# Substitutions in a minibinder against a Pseudomonadota thioesterase

The target is a thioesterase from Pseudomonadota.

Target sequence: MPAFETTRKILFEHCDPAGIVFYPRYFEMLNNVVEEWFEDFLGVSFAQLHGERHSGIPTVSLQADFKKPSRLGDVVTFRYGIEKLGGSSLTARFEIHGPDGLRLSGQQVLVHVDINVMKPTPFPDDLRAGLERTRIDVSN

Starting minibinder sequence: GRFHLRDLADAADRPREIERIIARYTRFLRRFRHRGYLVSVYRLKRNPRLRLVVAEDSRGGVFVGLARVDRRGNARPIRAYLFHRDLVHLLR

Modelled complex:
Amino acid sequence: MPAFETTRKILFEHCDPAGIVFYPRYFEMLNNVVEEWFEDFLGVSFAQLHGERHSGIPTVSLQADFKKPSRLGDVVTFRYGIEKLGGSSLTARFEIHGPDGLRLSGQQVLVHVDINVMKPTPFPDDLRAGLERTRIDVSN
Amino acid sequence: GRFHLRDLADAADRPREIERIIARYTRFLRRFRHRGYLVSVYRLKRNPRLRLVVAEDSRGGVFVGLARVDRRGNARPIRAYLFHRDLVHLLR
């Protein structure tokens, strides 16, 4: 039940010598997926967020459970949605699916910050409205 | 470089738990640079097929992965966490 979906092809740069994704590369890809989500779904690019709004959306925590390795040449689907939305923070759920099933899943906490003072600040109304539309139902 | 798993707002016990595991239960195997990460690999003393694979990026982000060595000798991750060395500064 994702609010946002996009794909990535697993490239040489993502892999160890055995052709298996080196795990931090997933989280680099996830960072790029968050940028796409902001720009393509929420309507606010990271360039606008940082340069015009003087704001950031850093990851303050992340945890992931791995099911299967991904290999060079795989096309994987990232699924991303908000489980909890606070005034200055959100908890997102992500899943990464390969053609034969789930590769990993987890949670990510993002905090909206003023980059000039590096303190949490409330989501502005326009951004918050978009974030509310990306909520997923995690009942039970 | 120095590895610290302290000061994580949403996981108050996780930095100490990971540091405790490293200090008590593992042996250092190797450290190397890989594509912008400083990677440290530790073997669990009582389960030599398990590894902690710690990857620190240049911005102070630290990933900690629990991995299992497969039959071919490759470490396959089971679970991972992100910690930031400077997370407290970011949130304060």

Every structure and every effect on binding described here comes from computation, and none has been measured.

## Variant 1: H34F

The binder's His34, in strand 1, rests against target Phe22. With phenylalanine in its place, predicted binding is stronger.

The new ring keeps that contact and also reaches target Asp16 and Pro17, while binder Tyr37 and Leu90 gain contacts with target Phe22 and Val113, respectively. A less polar ring probably suits this loop surface. The variant becomes the incumbent, the design on which further substitutions are made.

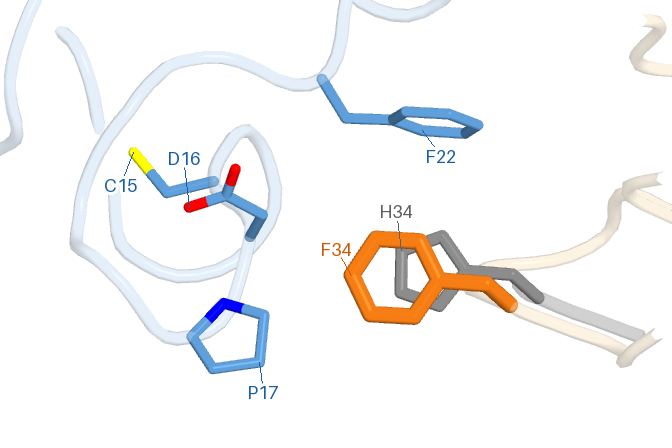
H34F, with the old side chain in gray, the new one in orange, and target Cys15, Asp16, Pro17 and Phe22 in blue. These views use one predicted model apiece and draw its polar contacts as dashes; the discussion ignores those that don't recur across predictions.

## Variant 2: F63S and R79D

In binder strand 4, Phe63 lies against target Tyr23, Pro24 and Phe27. In strand 5, Arg79 forms a salt bridge with target Asp65. Changing them to serine and aspartate strengthens predicted binding.

Ser63 keeps a backbone hydrogen bond to Tyr23 but leaves Phe27, which binder Ala80 and Leu82 now touch. Asp79 puts a negative charge beside Asp65, normally a penalty. Repacking around Phe27 may outweigh that cost, though neither substitution can be credited separately. Both are carried forward.

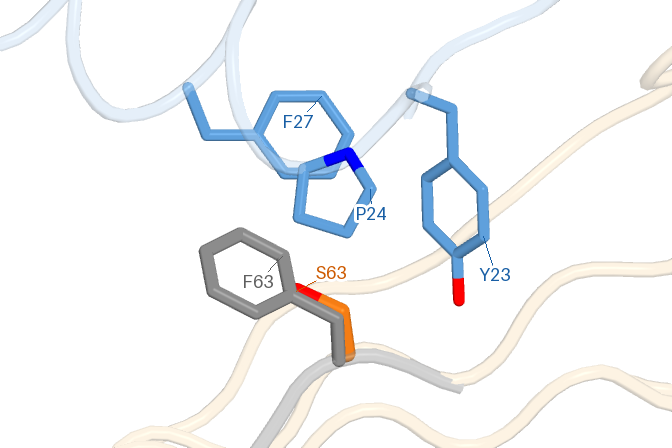
F63S beside target Tyr23, Pro24 and Phe27.

## Variant 3: R76I

Isoleucine replaces Arg76, a residue of binder strand 5 that touches target Pro69. Predicted binding is much weaker, so the incumbent stands.

Ile76 only grazes target Ile20 and Pro69. Further away, binder Tyr37, Leu90 and Leu91 lose their respective packing against target Glu28, Val111 and Val109. Such scattered losses suggest that the whole binder sits differently.

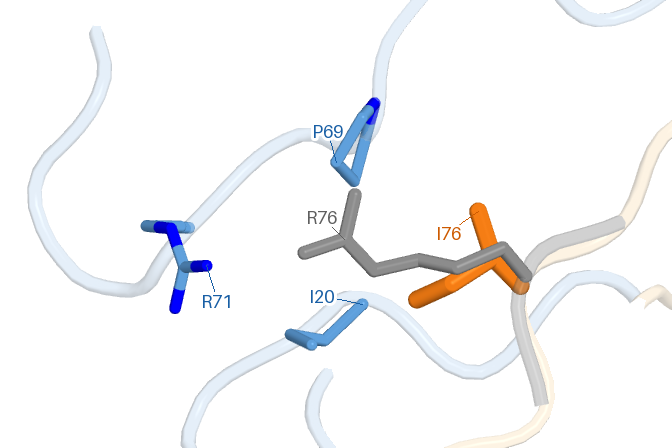
R76I with target Ile20, Pro69 and Arg71.

## Variant 4: P77Y

The binder's Pro77, in strand 5, contacts the rings of target Tyr23 and Phe66. Tyrosine here leaves predicted binding about the same.

Tyr77 meets the same partners, and target Val60 gains a backbone hydrogen bond with binder His84 and a contact with binder Leu87. These additions bring no clear benefit, and proline stays.

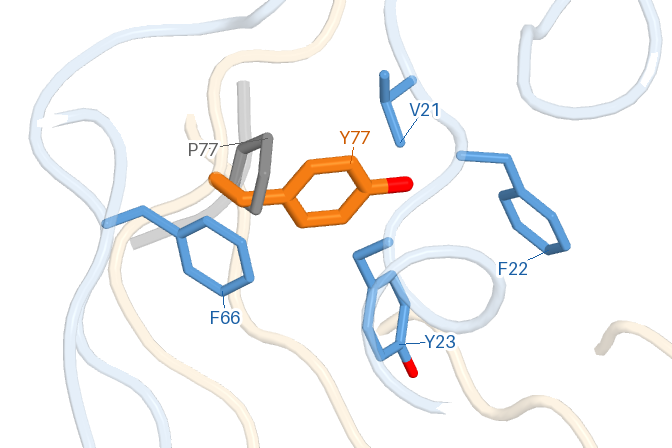
P77Y among target Val21, Phe22, Tyr23 and Phe66.

## Variant 5: F83V

Phe83, in binder strand 5, only brushes target Val60. When it becomes valine, predicted binding is far weaker.

The variant cannot be placed reliably on the target and is dropped. So light a contact does not explain the loss, although the ring might support the binder's own fold.

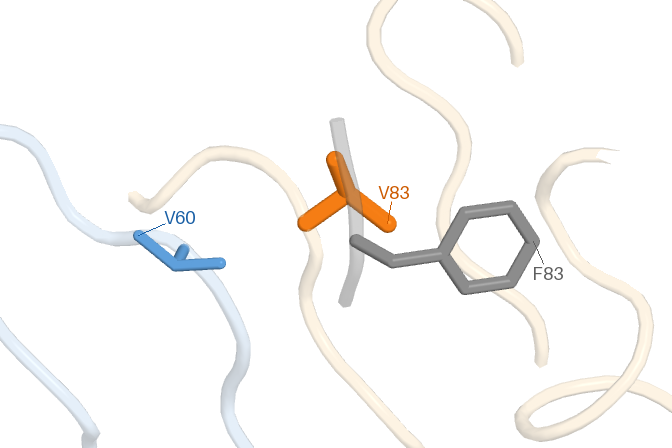
F83V overlaid on the incumbent's pose, near target Val60.

## Variant 6: R76I and L82Y

Binder Arg76, which touches target Pro69, again becomes isoleucine. Along the same strand, tyrosine replaces Leu82, which contacts target Phe27 and Leu62 and pairs with the Leu62 backbone. Predicted binding is stronger, making this the new incumbent.

Tyr82 keeps those interactions and extends to target Thr59 and Ser61, while Ile76 holds on to Pro69. Binder His84 gains a backbone hydrogen bond with target Val60, and binder Leu87 settles against target Pro58 and Val60, though binder Pro77 and Leu90 lose some packing.

Only L82Y separates this design from variant 3, so it accounts for the difference between them, probably by covering more of the target strand. Nothing shows that R76I itself helps.

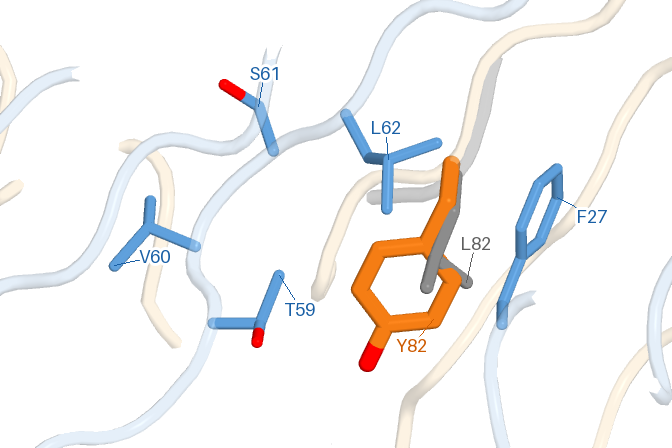
L82Y with target Phe27 and Thr59 through Leu62.

## Variant 7: A75M and F83M

Methionine replaces both Ala75 and Phe83 in binder strand 5. The former skims target Ile20, and the latter target Val60 and Ser61. The pair makes predicted binding much weaker and is discarded.

Neither methionine keeps a consistent target contact, and binder Ile76 leaves target Pro69. Losing the Phe83 ring is a plausible cause, given variant 5, but A75M may contribute.

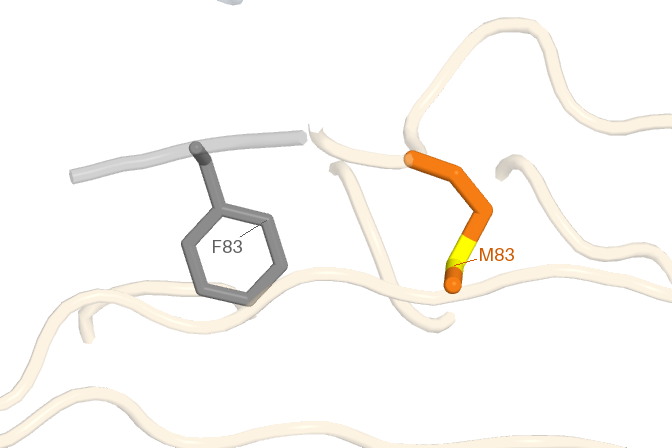
F83M, with the incumbent overlaid on the variant's pose and no target residue close enough to draw.

## Variant 8: V64R and Y82W

Val64, in binder strand 4, hydrogen-bonds through its backbone to target Tyr23, while binder Tyr82 covers target Phe27, Thr59, Ser61 and Leu62. With arginine and tryptophan in their places, predicted binding is far weaker.

No dependable arrangement of the complex emerges, and the incumbent remains. Arginine may disturb strand 4, or tryptophan may be too bulky, but the effects cannot be separated.

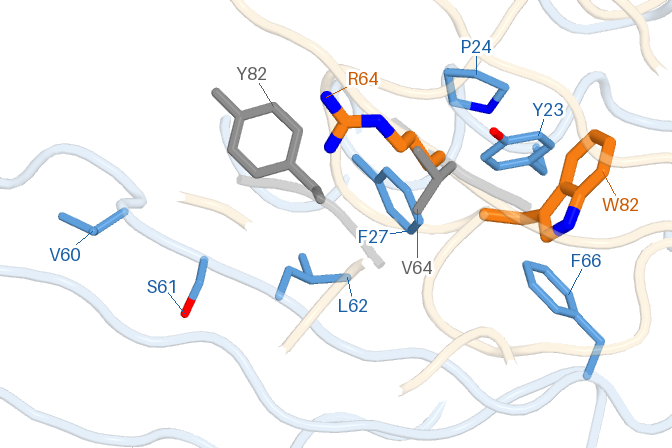
V64R and Y82W overlaid on the incumbent's pose, with target residues including Tyr23, Phe27, Ser61 and Leu62.

## Variant 9: S63Y and D79R

In the incumbent, Ser63 touches target Tyr23, Pro24 and Phe27, and Asp79 lies near target Asp65. Substituting tyrosine and arginine produces little change in predicted binding, and neither is kept.

Tyr63 has the same partners as serine, and Arg79 restores the salt bridge. However, binder Ala80 and Tyr82 lose Phe27, and binder Val64 loses its bond to Tyr23. Read alongside variant 2, this suggests that a ring at position 63 competes with other binder residues for Phe27, perhaps offsetting the charge pairing.

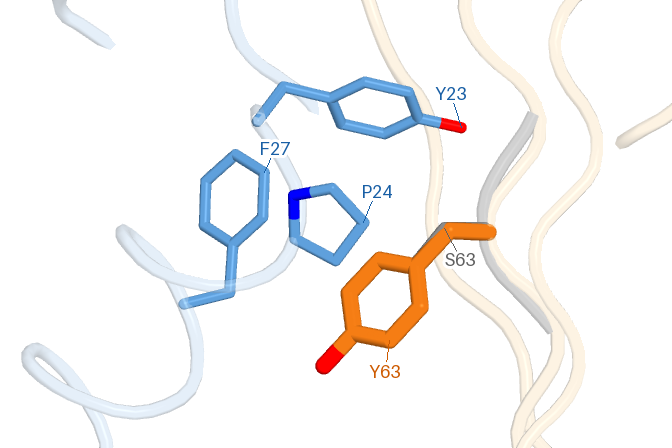
S63Y beside target Tyr23, Pro24 and Phe27.

## Variant 10: P77V and Y81F

On binder strand 5, Pro77 meets target Phe66 and Tyr81 meets target Gln63. Changing them to valine and phenylalanine weakens predicted binding greatly.

The binder's placement becomes uncertain, and the variant is set aside. Because position 77 tolerates tyrosine, the missing Tyr81 hydroxyl is a reasonable suspect, although branched valine could cause its own problem.

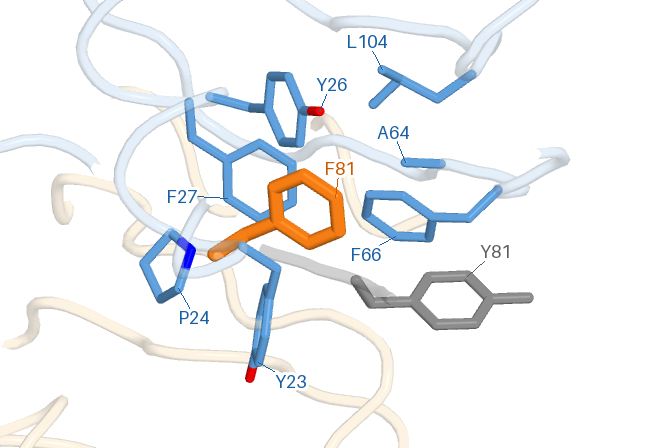
Y81F overlaid on the incumbent's pose, with target residues including Tyr23, Phe27, Ala64 and Phe66.

## Variant 11: H84Q

Binder His84, in strand 5, pairs backbone to backbone with target Val60. Predicted binding is essentially unchanged with glutamine.

Gln84 makes the same bond, which likely explains the tolerance, since the interaction uses no side-chain atoms. The incumbent keeps histidine.

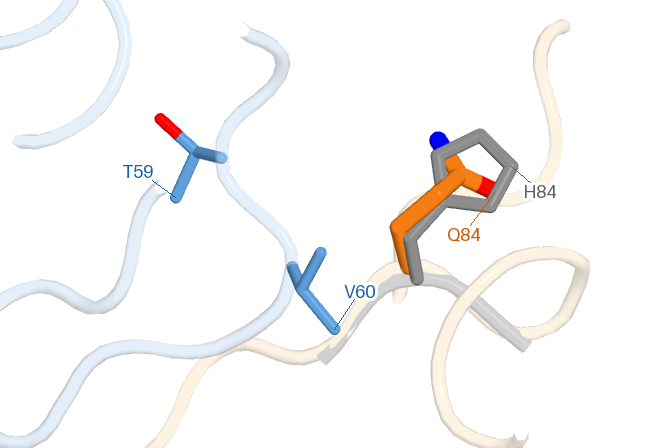
H84Q next to target Thr59 and Val60.

## Variant 12: F34V and R35F

Binder Phe34 contacts target Asp16 and Phe22. Its loop neighbour Arg35 touches target Glu13 and hydrogen-bonds to that residue's backbone, but sits near the like charge of target Arg25. With valine at 34 and phenylalanine at 35, predicted binding stays about level.

Val34 merely grazes Arg25, Phe35 makes a backbone hydrogen bond to it, and binder Tyr37 loses Phe22. The new bond and reduced repulsion may balance the lost contacts. Neither substitution is adopted.

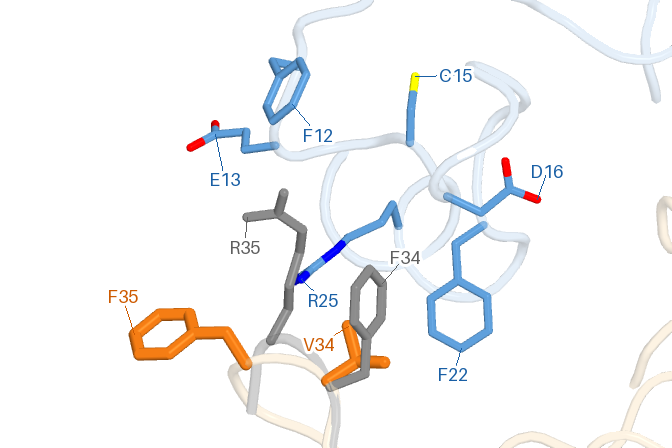
F34V and R35F with target residues including Glu13, Asp16, Phe22 and Arg25.

## Variant 13: Y82E and L90F

Glutamate replaces binder Tyr82, which lies across target Phe27, Thr59, Ser61 and Leu62. Phenylalanine replaces Leu90, a binder loop residue touching target Val111 and Pro120. Much weaker predicted binding follows, and the incumbent holds.

The modelled complex is too uncertain to show new contacts. A charge beside Phe27 and Leu62 would probably be costly, but the larger residue at position 90 may also interfere.

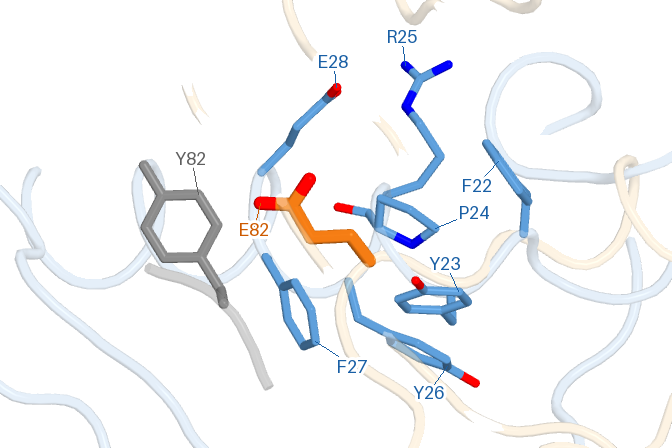
Y82E overlaid on the incumbent's pose, with target Phe22 through Glu28.

## Variant 14: I78L and L91K

Ile78, in binder strand 5, pairs with the backbone of target Phe66, and the binder's loop residue Leu91 rests on target Val60 and Val109. Leucine and lysine at these positions give about the same predicted binding.

Leu78 preserves the pairing. Lys91 still touches both valines, presumably through its hydrocarbon stem, and adds a hydrogen bond to target Ser61. The incumbent is retained.

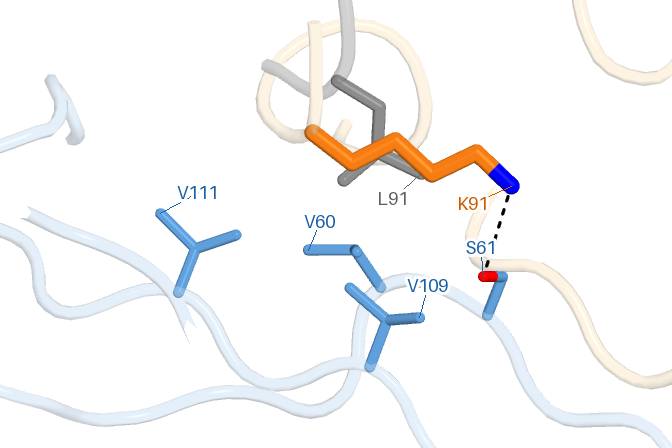
L91K with target Val60, Ser61, Val109 and Val111.

## Variant 15: D79M and Y81T

Binder Asp79, near target Asp65, becomes methionine, and binder Tyr81, against target Gln63, becomes threonine. Predicted binding is far weaker, so neither is carried forward.

There is no trustworthy bound structure to inspect. Position 79 accommodates either charge in other variants, whereas both variants lacking Tyr81 fare badly. That points toward Y81T without isolating it.

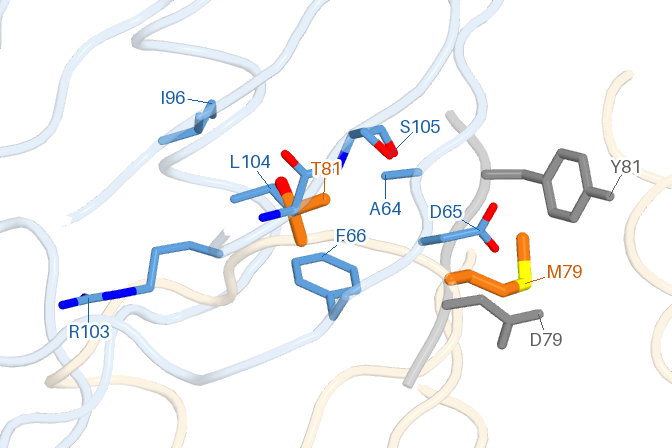
D79M and Y81T overlaid on the incumbent's pose, with target residues including Ala64, Asp65 and Phe66.

## Variant 16: F83E and L87I

Binder Phe83 lightly touches target Val60 and Ser61, while Leu87, in the following loop, sits against target Pro58 and Val60. Replacing them with glutamate and isoleucine makes predicted binding much weaker.

The binder finds no well-defined position, and the variant is dropped. This fits the other losses of Phe83, though the contribution of L87I is unknown.

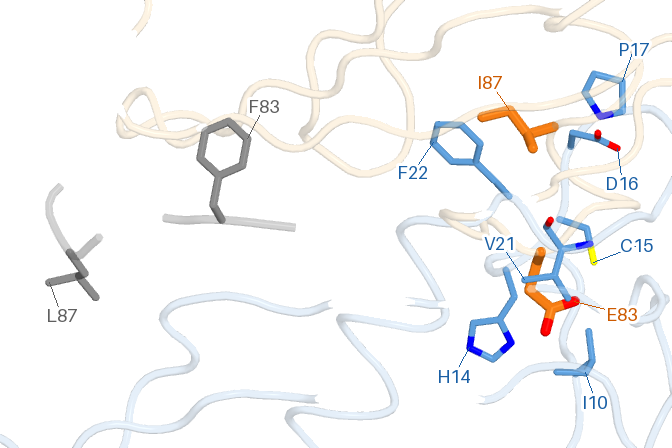
F83E and L87I overlaid on the incumbent's pose, with target residues including His14, Asp16 and Phe22.

## Variant 17: D13G

Asp13 lies in a binder loop with no lasting target contact. Glycine here makes no appreciable difference to predicted binding.

Gly13 also has no stable partner, which probably explains the result, although binder Ala55 gains a contact with target Pro24. The incumbent stays.

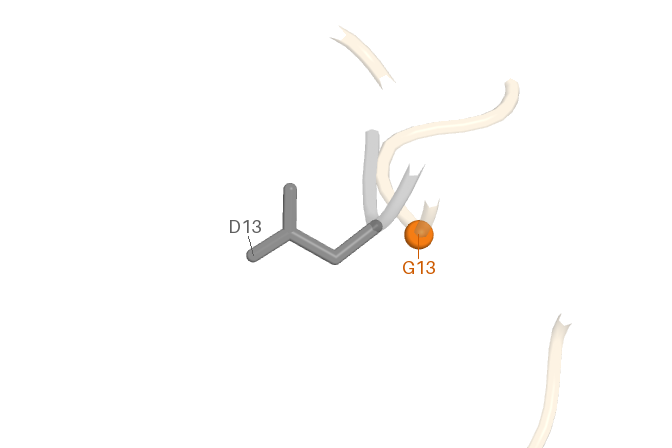
D13G, with no target residue near enough to draw.

## The resulting design

The best design is variant 6, which carries H34F, F63S, R76I, R79D and L82Y. Its predicted binding is much stronger than the starting design's, and its interface is modelled with confidence.

Final sequence: GRFHLRDLADAADRPREIERIIARYTRFLRRFRFRGYLVSVYRLKRNPRLRLVVAEDSRGGVSVGLARVDRRGNAIPIDAYYFHRDLVHLLR

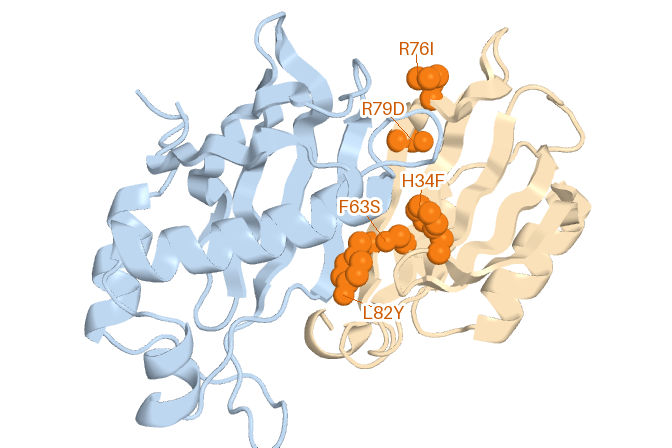
The whole final complex, with the target in pale blue, the binder in pale orange and side chains that differ from the start as orange spheres.

## What this target wants from a binder

The predictions favor a binder strand paired along the target's own, with binder Ile78, Ala80, Tyr82 and His84 bonding to the backbones of target Phe66, Ala64, Leu62 and Val60. Positions 78 and 84 tolerate the modest changes tried. Position 82 does best with tyrosine, whose ring and hydroxyl seem suited to a partly polar surface.

Around target Tyr23 and Phe27, the favored arrangement uses backbone hydrogen bonds from binder positions 53 and 63 to 65, and a small serine suffices at 63. Phenylalanine is preferred to histidine at binder position 34, where it joins binder Tyr37 against target Phe22. Binder Leu87, Leu90 and Leu91 cover a patch of target valines and prolines, with lysine also tolerated at 91. A salt bridge to target Asp65 appears dispensable.

The predictions argue against replacing binder Phe83, despite its slight target contact, and against R76I without L82Y. Less certainly, because the substitutions come in pairs, they also disfavor replacing binder Tyr81, putting arginine at 64, or putting glutamate or tryptophan at 82.